# A minibinder against a cupin type-2 domain

The target is the cupin type-2 domain-containing protein of Mycoplasmopsis gallinarum.

Target sequence: MKNLEVHNLHKIVKKISKNQEINYLVTKKDDFELELIFSNHAKTTWLTDKRYEYVFLIKGKAEIETENKQKIKLKSGDFFLIKPNLKHQVVKTSKKVIWIAIYHN

Starting binder sequence: MDEESRERLKGLIRAFLASGPPQLKPEYFRDAEAYRKQLAYDKKNHPRVGENLERIASFLREQFPDPEERSEAFNAALLEVLLED

Co-folded model of the target and the binder:
Amino acid sequence: MKNLEVHNLHKIVKKISKNQEINYLVTKKDDFELELIFSNHAKTTWLTDKRYEYVFLIKGKAEIETENKQKIKLKSGDFFLIKPNLKHQVVKTSKKVIWIAIYHN
Amino acid sequence: MDEESRERLKGLIRAFLASGPPQLKPEYFRDAEAYRKQLAYDKKNHPRVGENLERIASFLREQFPDPEERSEAFNAALLEVLLED
Repeated sequence: MKNLEVHNLHKIVKKISKNQEINYLVTKKDDFELELIFSNHAKTTWLTDKRYEYVFLIKGKAEIETENKQKIKLKSGDFFLIKPNLKHQVVKTSKKVIWIAIYHN
Repeated sequence: MDEESRERLKGLIRAFLASGPPQLKPEYFRDAEAYRKQLAYDKKNHPRVGENLERIASFLREQFPDPEERSEAFNAALLEVLLED
């Protein structure tokens, strides 16, 4: 049976505890991956991926640093491409941050 | 996954989320390298979190021989937990 199920990102992010980041895999295909990412005052390790990653900051604020020591402050509505193998770190996020990440080869 | 197994998995996820601040990603349950790296980090820096991650992973291995089924089952249960209340 096919049903339309509706979920609300803002309700989910309210459940994310301080210093947590939780990824939810919406779908994964051979050449495509879509994730929702929920963060609350989070800091990541240094990250890299061999794929293209398009990131959309839906809610909140964040700061990222790249391997070239570029520091970028982000706010709701910002989006960007992380090219393959560009090392980066989320230095910090505000409370109740929602990201959408799309990966492709 | 039957309802009894789903409720058990949800309980393990709740315990994990209550134990600390770490990252939780579905890939840990389909990619052994990703799992081992995160477990080592958690055991060193957040031992209770590492213990609870290991409980989730062990349960999923017992329930599903196929890593993709583990990731799918985990992802479905996680969403249910996140939508509670």

All structures and changes in binding described here are computed, and none has been checked by experiment.

## The binder's strand and its flanks

The first candidate makes the binder swaps Q23H and R30E. Q23, on the strand, grazes target E21 and T44, while R30, in helix 2, lies against target K28 and forms a salt bridge with E33. The pair is predicted to be roughly affinity-neutral, so the starting design remains the reference, the best design so far, on which each candidate is built. H23 rests on target E21 and T44 and hydrogen-bonds to the K43 backbone, and E30 pairs with target K28. Trading one salt bridge for another may bring little net gain.

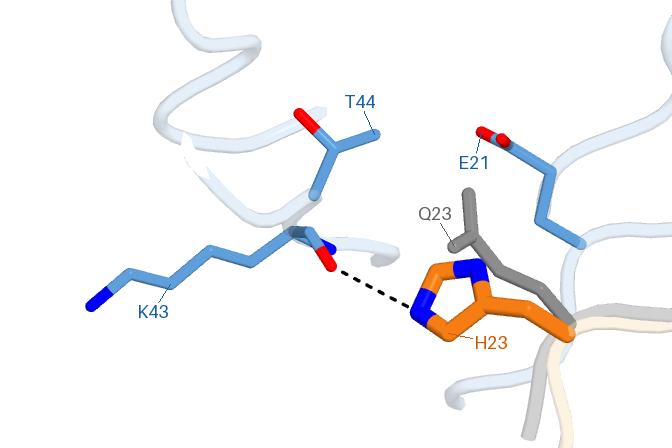
Q23H beside target E21, K43 and T44, with the old side chain gray, the new one orange and target residues blue. Each close-up shows one of several predicted models, with close polar atoms joined by dashes; only those that persist from model to model count as bonds in the text.

Next come L17M and R30P. L17, in helix 1, touches target I22 and hydrogen-bonds through its backbone to Q20; R30 pairs with target E33. With these swaps, the complex is expected to form less readily. No reliable pose emerges, but proline cannot keep the salt bridge and may distort helix 2.

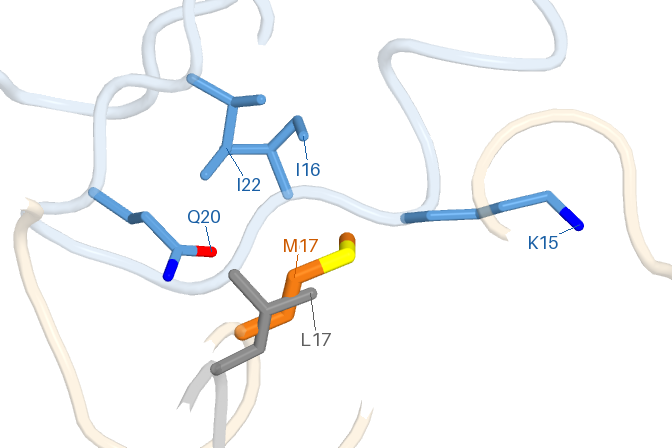
L17M near target K15, I16, Q20 and I22.

L17D, Q23L and L78S change the lightly engaged strand glutamine and both leucines that meet target I22, with L78 reaching it from helix 5. This candidate's predicted affinity is far lower than that of the reference. Its placement is uncertain, though polar groups would plausibly make poor partners for the target's isoleucine.

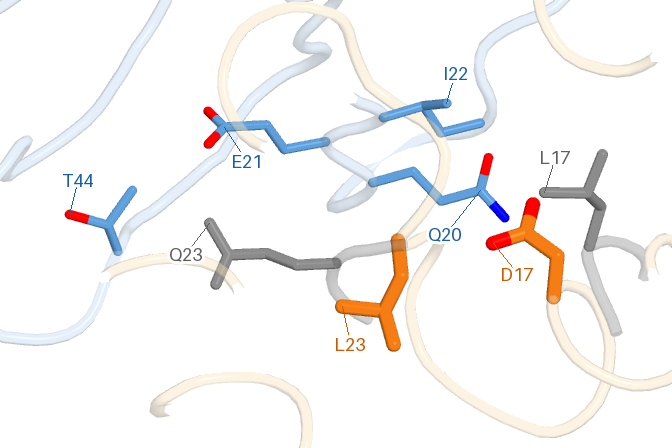
Q23L and L17D, laid onto the reference pose, with target Q20, E21, I22 and T44.

## Helices 2 and 5 and the neighboring strand

P26R replaces a helix 2 proline lying on target N23 and L25, and L78K replaces the leucine on target I22. The modelled complex binds far less tightly than the reference. Its contacts are unresolved; putting long, charged side chains at nonpolar packing sites is a likely cost.

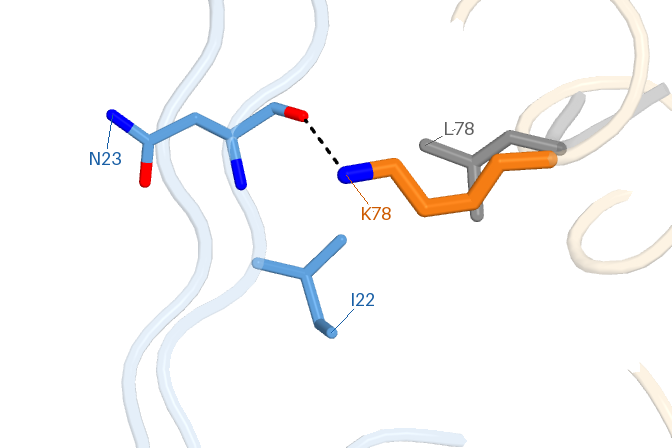
L78K beside target I22 and N23.

Within helix 5, L78G and L83N replace leucines that cover target I22 and I12, respectively. Together they are predicted to be strongly affinity-reducing. No dependable geometry results, but both remove hydrophobic surface, and glycine may also loosen the helix.

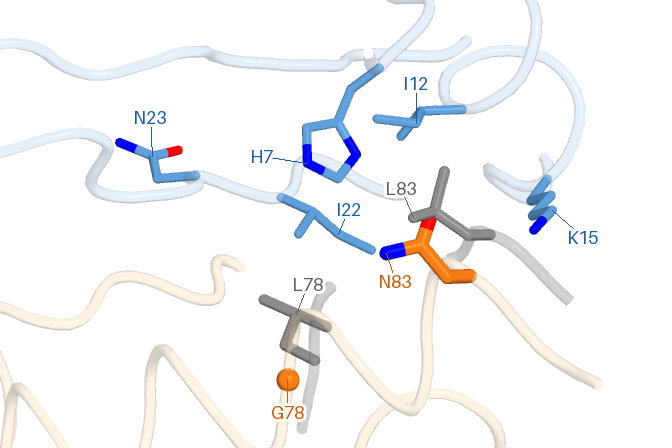
L83N and L78G with target H7, I12, K15, I22 and N23.

L24D alters the strand residue whose backbone bonds to those of target E21 and N23, and P26Q alters the proline on target N23 and L25. If the binder takes both, the complex is expected to form much less readily. The pose is unsettled. Backbone bonds do not require leucine, so aspartate may act indirectly by destabilizing the strand, while glutamine gives up proline's rigidity.

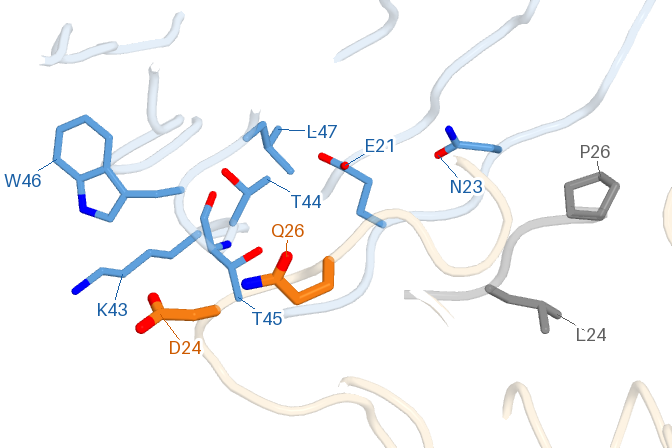
P26Q and L24D, laid onto the reference pose, near target E21, N23 and K43 through L47.

K25S shortens a loop residue resting on target N23, and R30K changes the partner of target E33. The computed affinity is lower than that of the reference. Without a trustworthy pose, lost packing cannot be told apart from lysine's shorter reach, but keeping a positive charge at position 30 appears insufficient here.

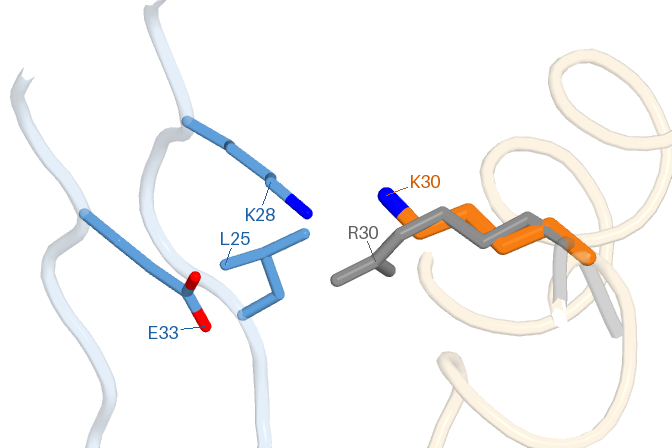
R30K with target L25, K28 and E33.

Another candidate combines G20F, L78H and E84V. Loop residue G20 skims target Q20, L78 covers target I22, and the E84 backbone bonds to target K15. The complex is predicted to bind less tightly than the reference. Its arrangement remains unclear; crowding in the loop or added polarity at position 78 could contribute.

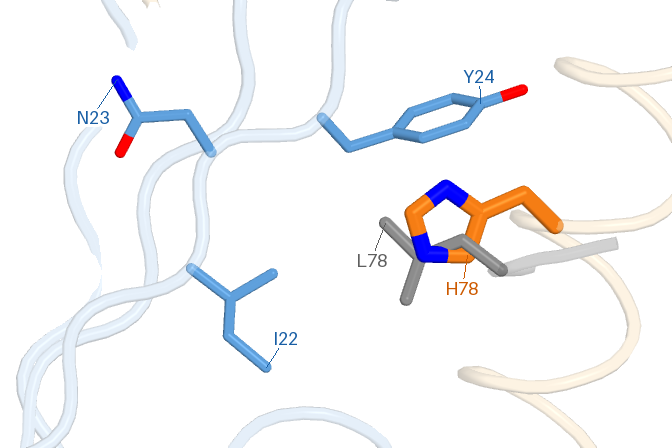
L78H beside target I22, N23 and Y24.

R30Y replaces the arginine paired with target E33, and N75I replaces a helix 5 residue that lies on target Y24 and L25 and hydrogen-bonds to the L25 backbone. The combination is computed to be affinity-reducing. The new contacts cannot be assigned, but tyrosine lacks the charge for the salt bridge and isoleucine's side chain cannot hydrogen-bond, either of which could matter.

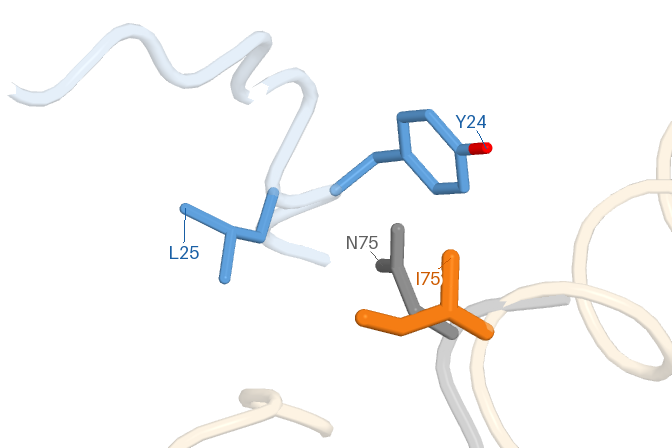
N75I beside target Y24 and L25.

## Along the paired strands

Q23M alone changes the strand glutamine that brushes target E21 and T44. With this swap, the complex is expected to form more readily, and the candidate becomes the reference. M23 settles against both residues, probably because its flexible, nonpolar chain fits their carbon atoms. Histidine reached them too, but its effect cannot be separated from that of R30E.

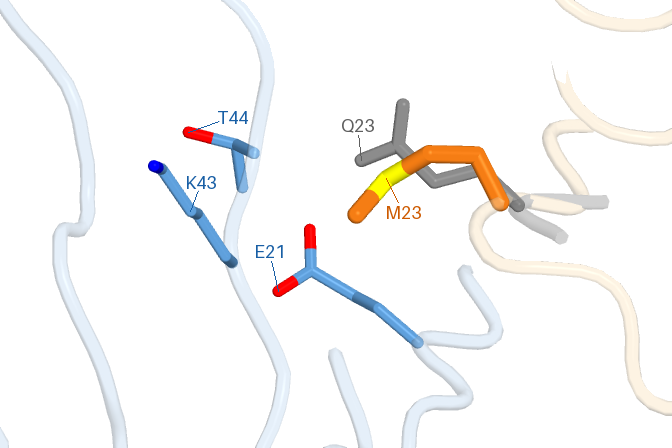
Q23M with target E21, K43 and T44.

On that background come P22S and R36E. P22 pairs with the backbone of target E21, whereas R36, in helix 3, has no lasting target contact. The predicted affinity is far higher than that of the reference, and both swaps are carried forward. S22 keeps the bond to target E21, adds backbone pairing with N19 and hydrogen-bonds to Q20. Serine has the backbone NH that proline lacks, which plausibly extends the strand pairing. E36 makes no steady contact, though an indirect contribution remains possible.

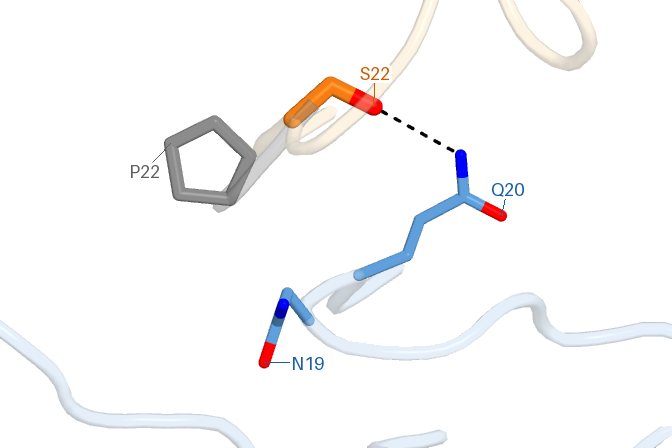
P22S beside target N19 and Q20.

## Around target I22 and Y24

N75L, L79V and V81A all fall in helix 5. N75 engages target Y24 and L25, L79 lies on target H7 and Y24, and V81 only grazes target K15. The modelled complex binds far less tightly than the reference and has no well-defined pose. As with N75I, a nonpolar side chain cannot bond to the target's L25 backbone, and the smaller V79 may leave a gap.

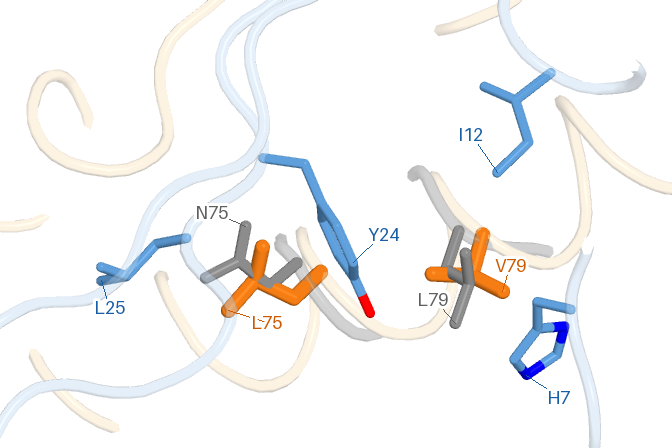
N75L and L79V with target H7, I12, Y24 and L25.

L17F, R30N and L79F alter the leucine on target I22, the arginine between target K28 and E33, and the leucine on target H7 and Y24. The set is predicted to be affinity-reducing. Both phenylalanines keep the old partners, but N30 disengages and binder N75 loses its packing against target Y24. The missing salt bridge or the added bulk may be responsible.

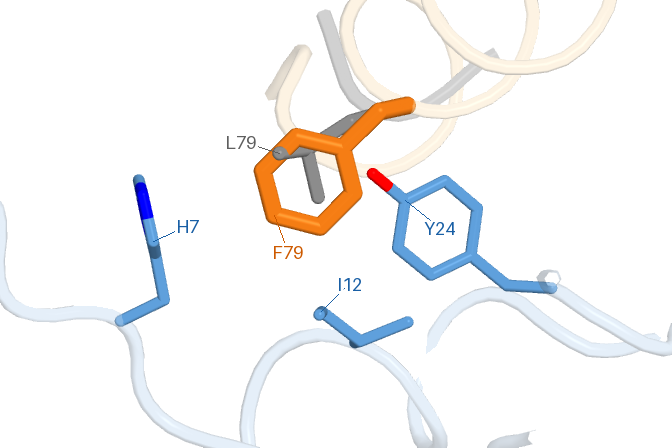
L79F with target H7, I12 and Y24.

R30F and L78K again replace the partners of target E33 and I22. If the binder takes both, its complex is expected to form much less readily. F30 finds no stable partner, and K78 leaves target I22 to bond with the N23 backbone and lean on Y24. Binder S22 also loses its pairing with target N19. The lysine's new contacts apparently cannot offset these losses.

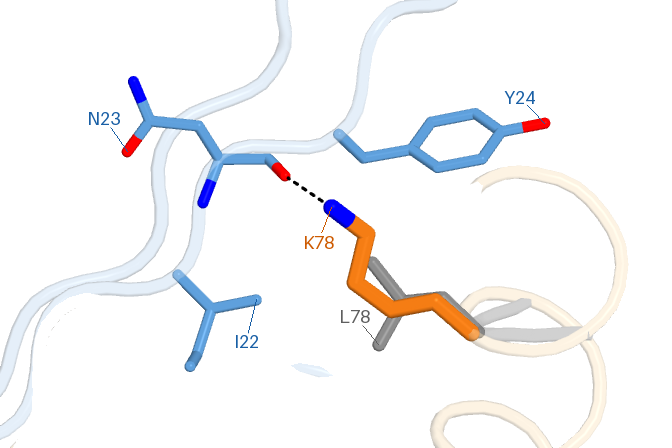
L78K with target I22, N23 and Y24.

## The rim and the outlying helices

L17N replaces the helix 1 leucine that meets target I22 and Q20, while R48A and E51K change helix 4 residues with no regular target contact. The computed affinity is far higher than that of the reference, and all three swaps are kept. N17 lies against target Q20 and hydrogen-bonds to it, while its backbone bonds to target S17. Binder Y41 gains packing on target T45, although M23 leaves target E21. A neutral amide may suit this polar rim, but the helix 4 swaps could share the credit.

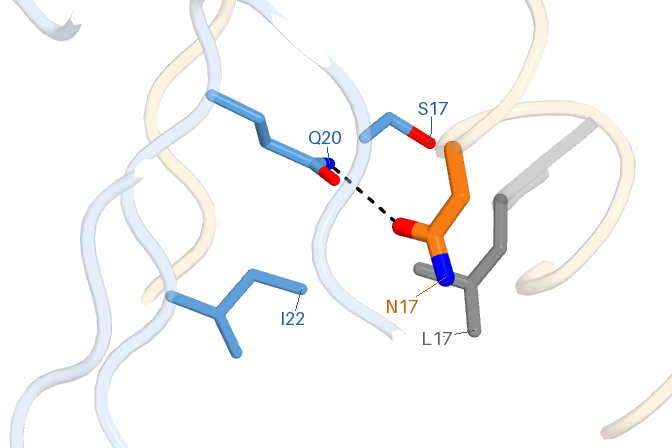
L17N with target S17, Q20 and I22.

K37L changes a helix 3 lysine at the edge of target W46, and L82V shortens a helix 5 leucine on target I12. The complex is predicted to bind less tightly than the reference. L37 makes no persistent contact, V82 still reaches target I12, and binder L78 loses the contact it has with target Y24 in the reference. The shorter, branched valine may shift how helix 5 sits.

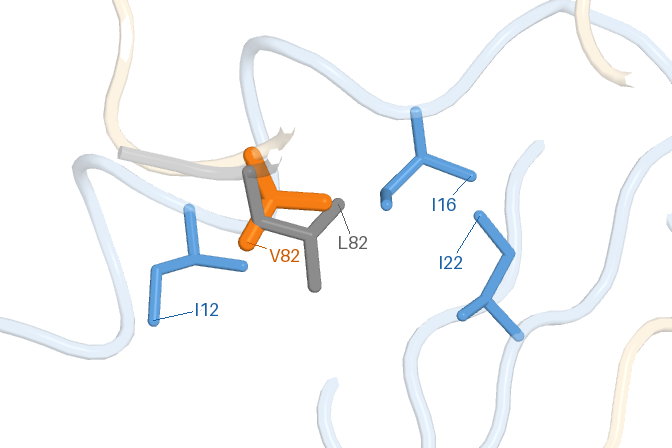
L82V with target I12, I16 and I22.

S22H changes the strand serine bonded to target N19, Q20 and E21, while A32P and D42L alter helix 3 positions without steady target contacts. The combination is predicted to be strongly affinity-reducing. H22 keeps those bonds and also presses on target Q20. Binder N17 gives up its bond to target S17 and its side-chain hold on Q20, which now bonds to the backbones of binder N17 and G20. Histidine may displace the asparagine, or proline may disturb helix 3; the contacts do not settle which matters.

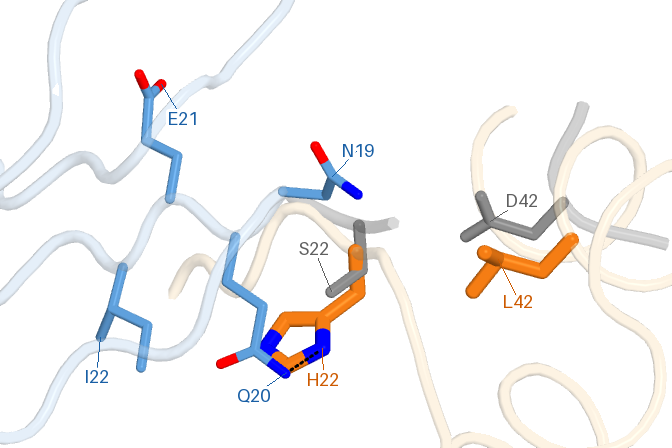
S22H and D42L, with target N19, Q20, E21 and I22.

## The interface as a whole

The best design overall carries L17N, P22S, Q23M, R36E, R48A and E51K, and its predicted binding is far stronger than that of the starting design.

Final binder sequence: MDEESRERLKGLIRAFNASGPSMLKPEYFRDAEAYEKQLAYDKKNHPAVGKNLERIASFLREQFPDPEERSEAFNAALLEVLLED

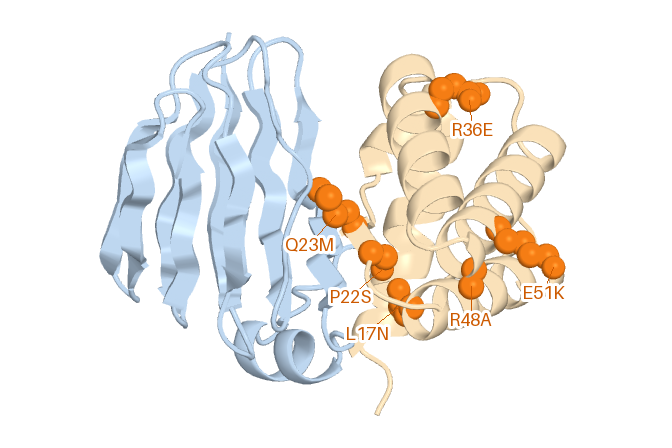
The final complex, with the target pale blue, the binder pale orange and side chains that differ from the start as orange spheres.

The predictions favor a binder strand whose positions 22 and 24 pair with the backbone of target N19, E21 and N23. Methionine at 23, resting on target T44, is the only swap shown to help on its own. Small, neutral hydrogen-bonding residues, serine at 22 and asparagine at 17, appear to suit target Q20, though each arrives with swaps outside the contact surface.

In helix 5, the favored designs keep leucines at 78, 79, 82 and 83 over target I22, Y24, I12 and H7, with asparagine at 75 bonded to the target's L25 backbone. They also keep L24, K25 and P26, along with R30 for its salt bridge to target E33. The predictions argue against polar residues or glycine at 78, nonpolar residues at 75, shortening the helix 5 leucines and introducing prolines into helices, although each of these cautions rests on swaps made in combination.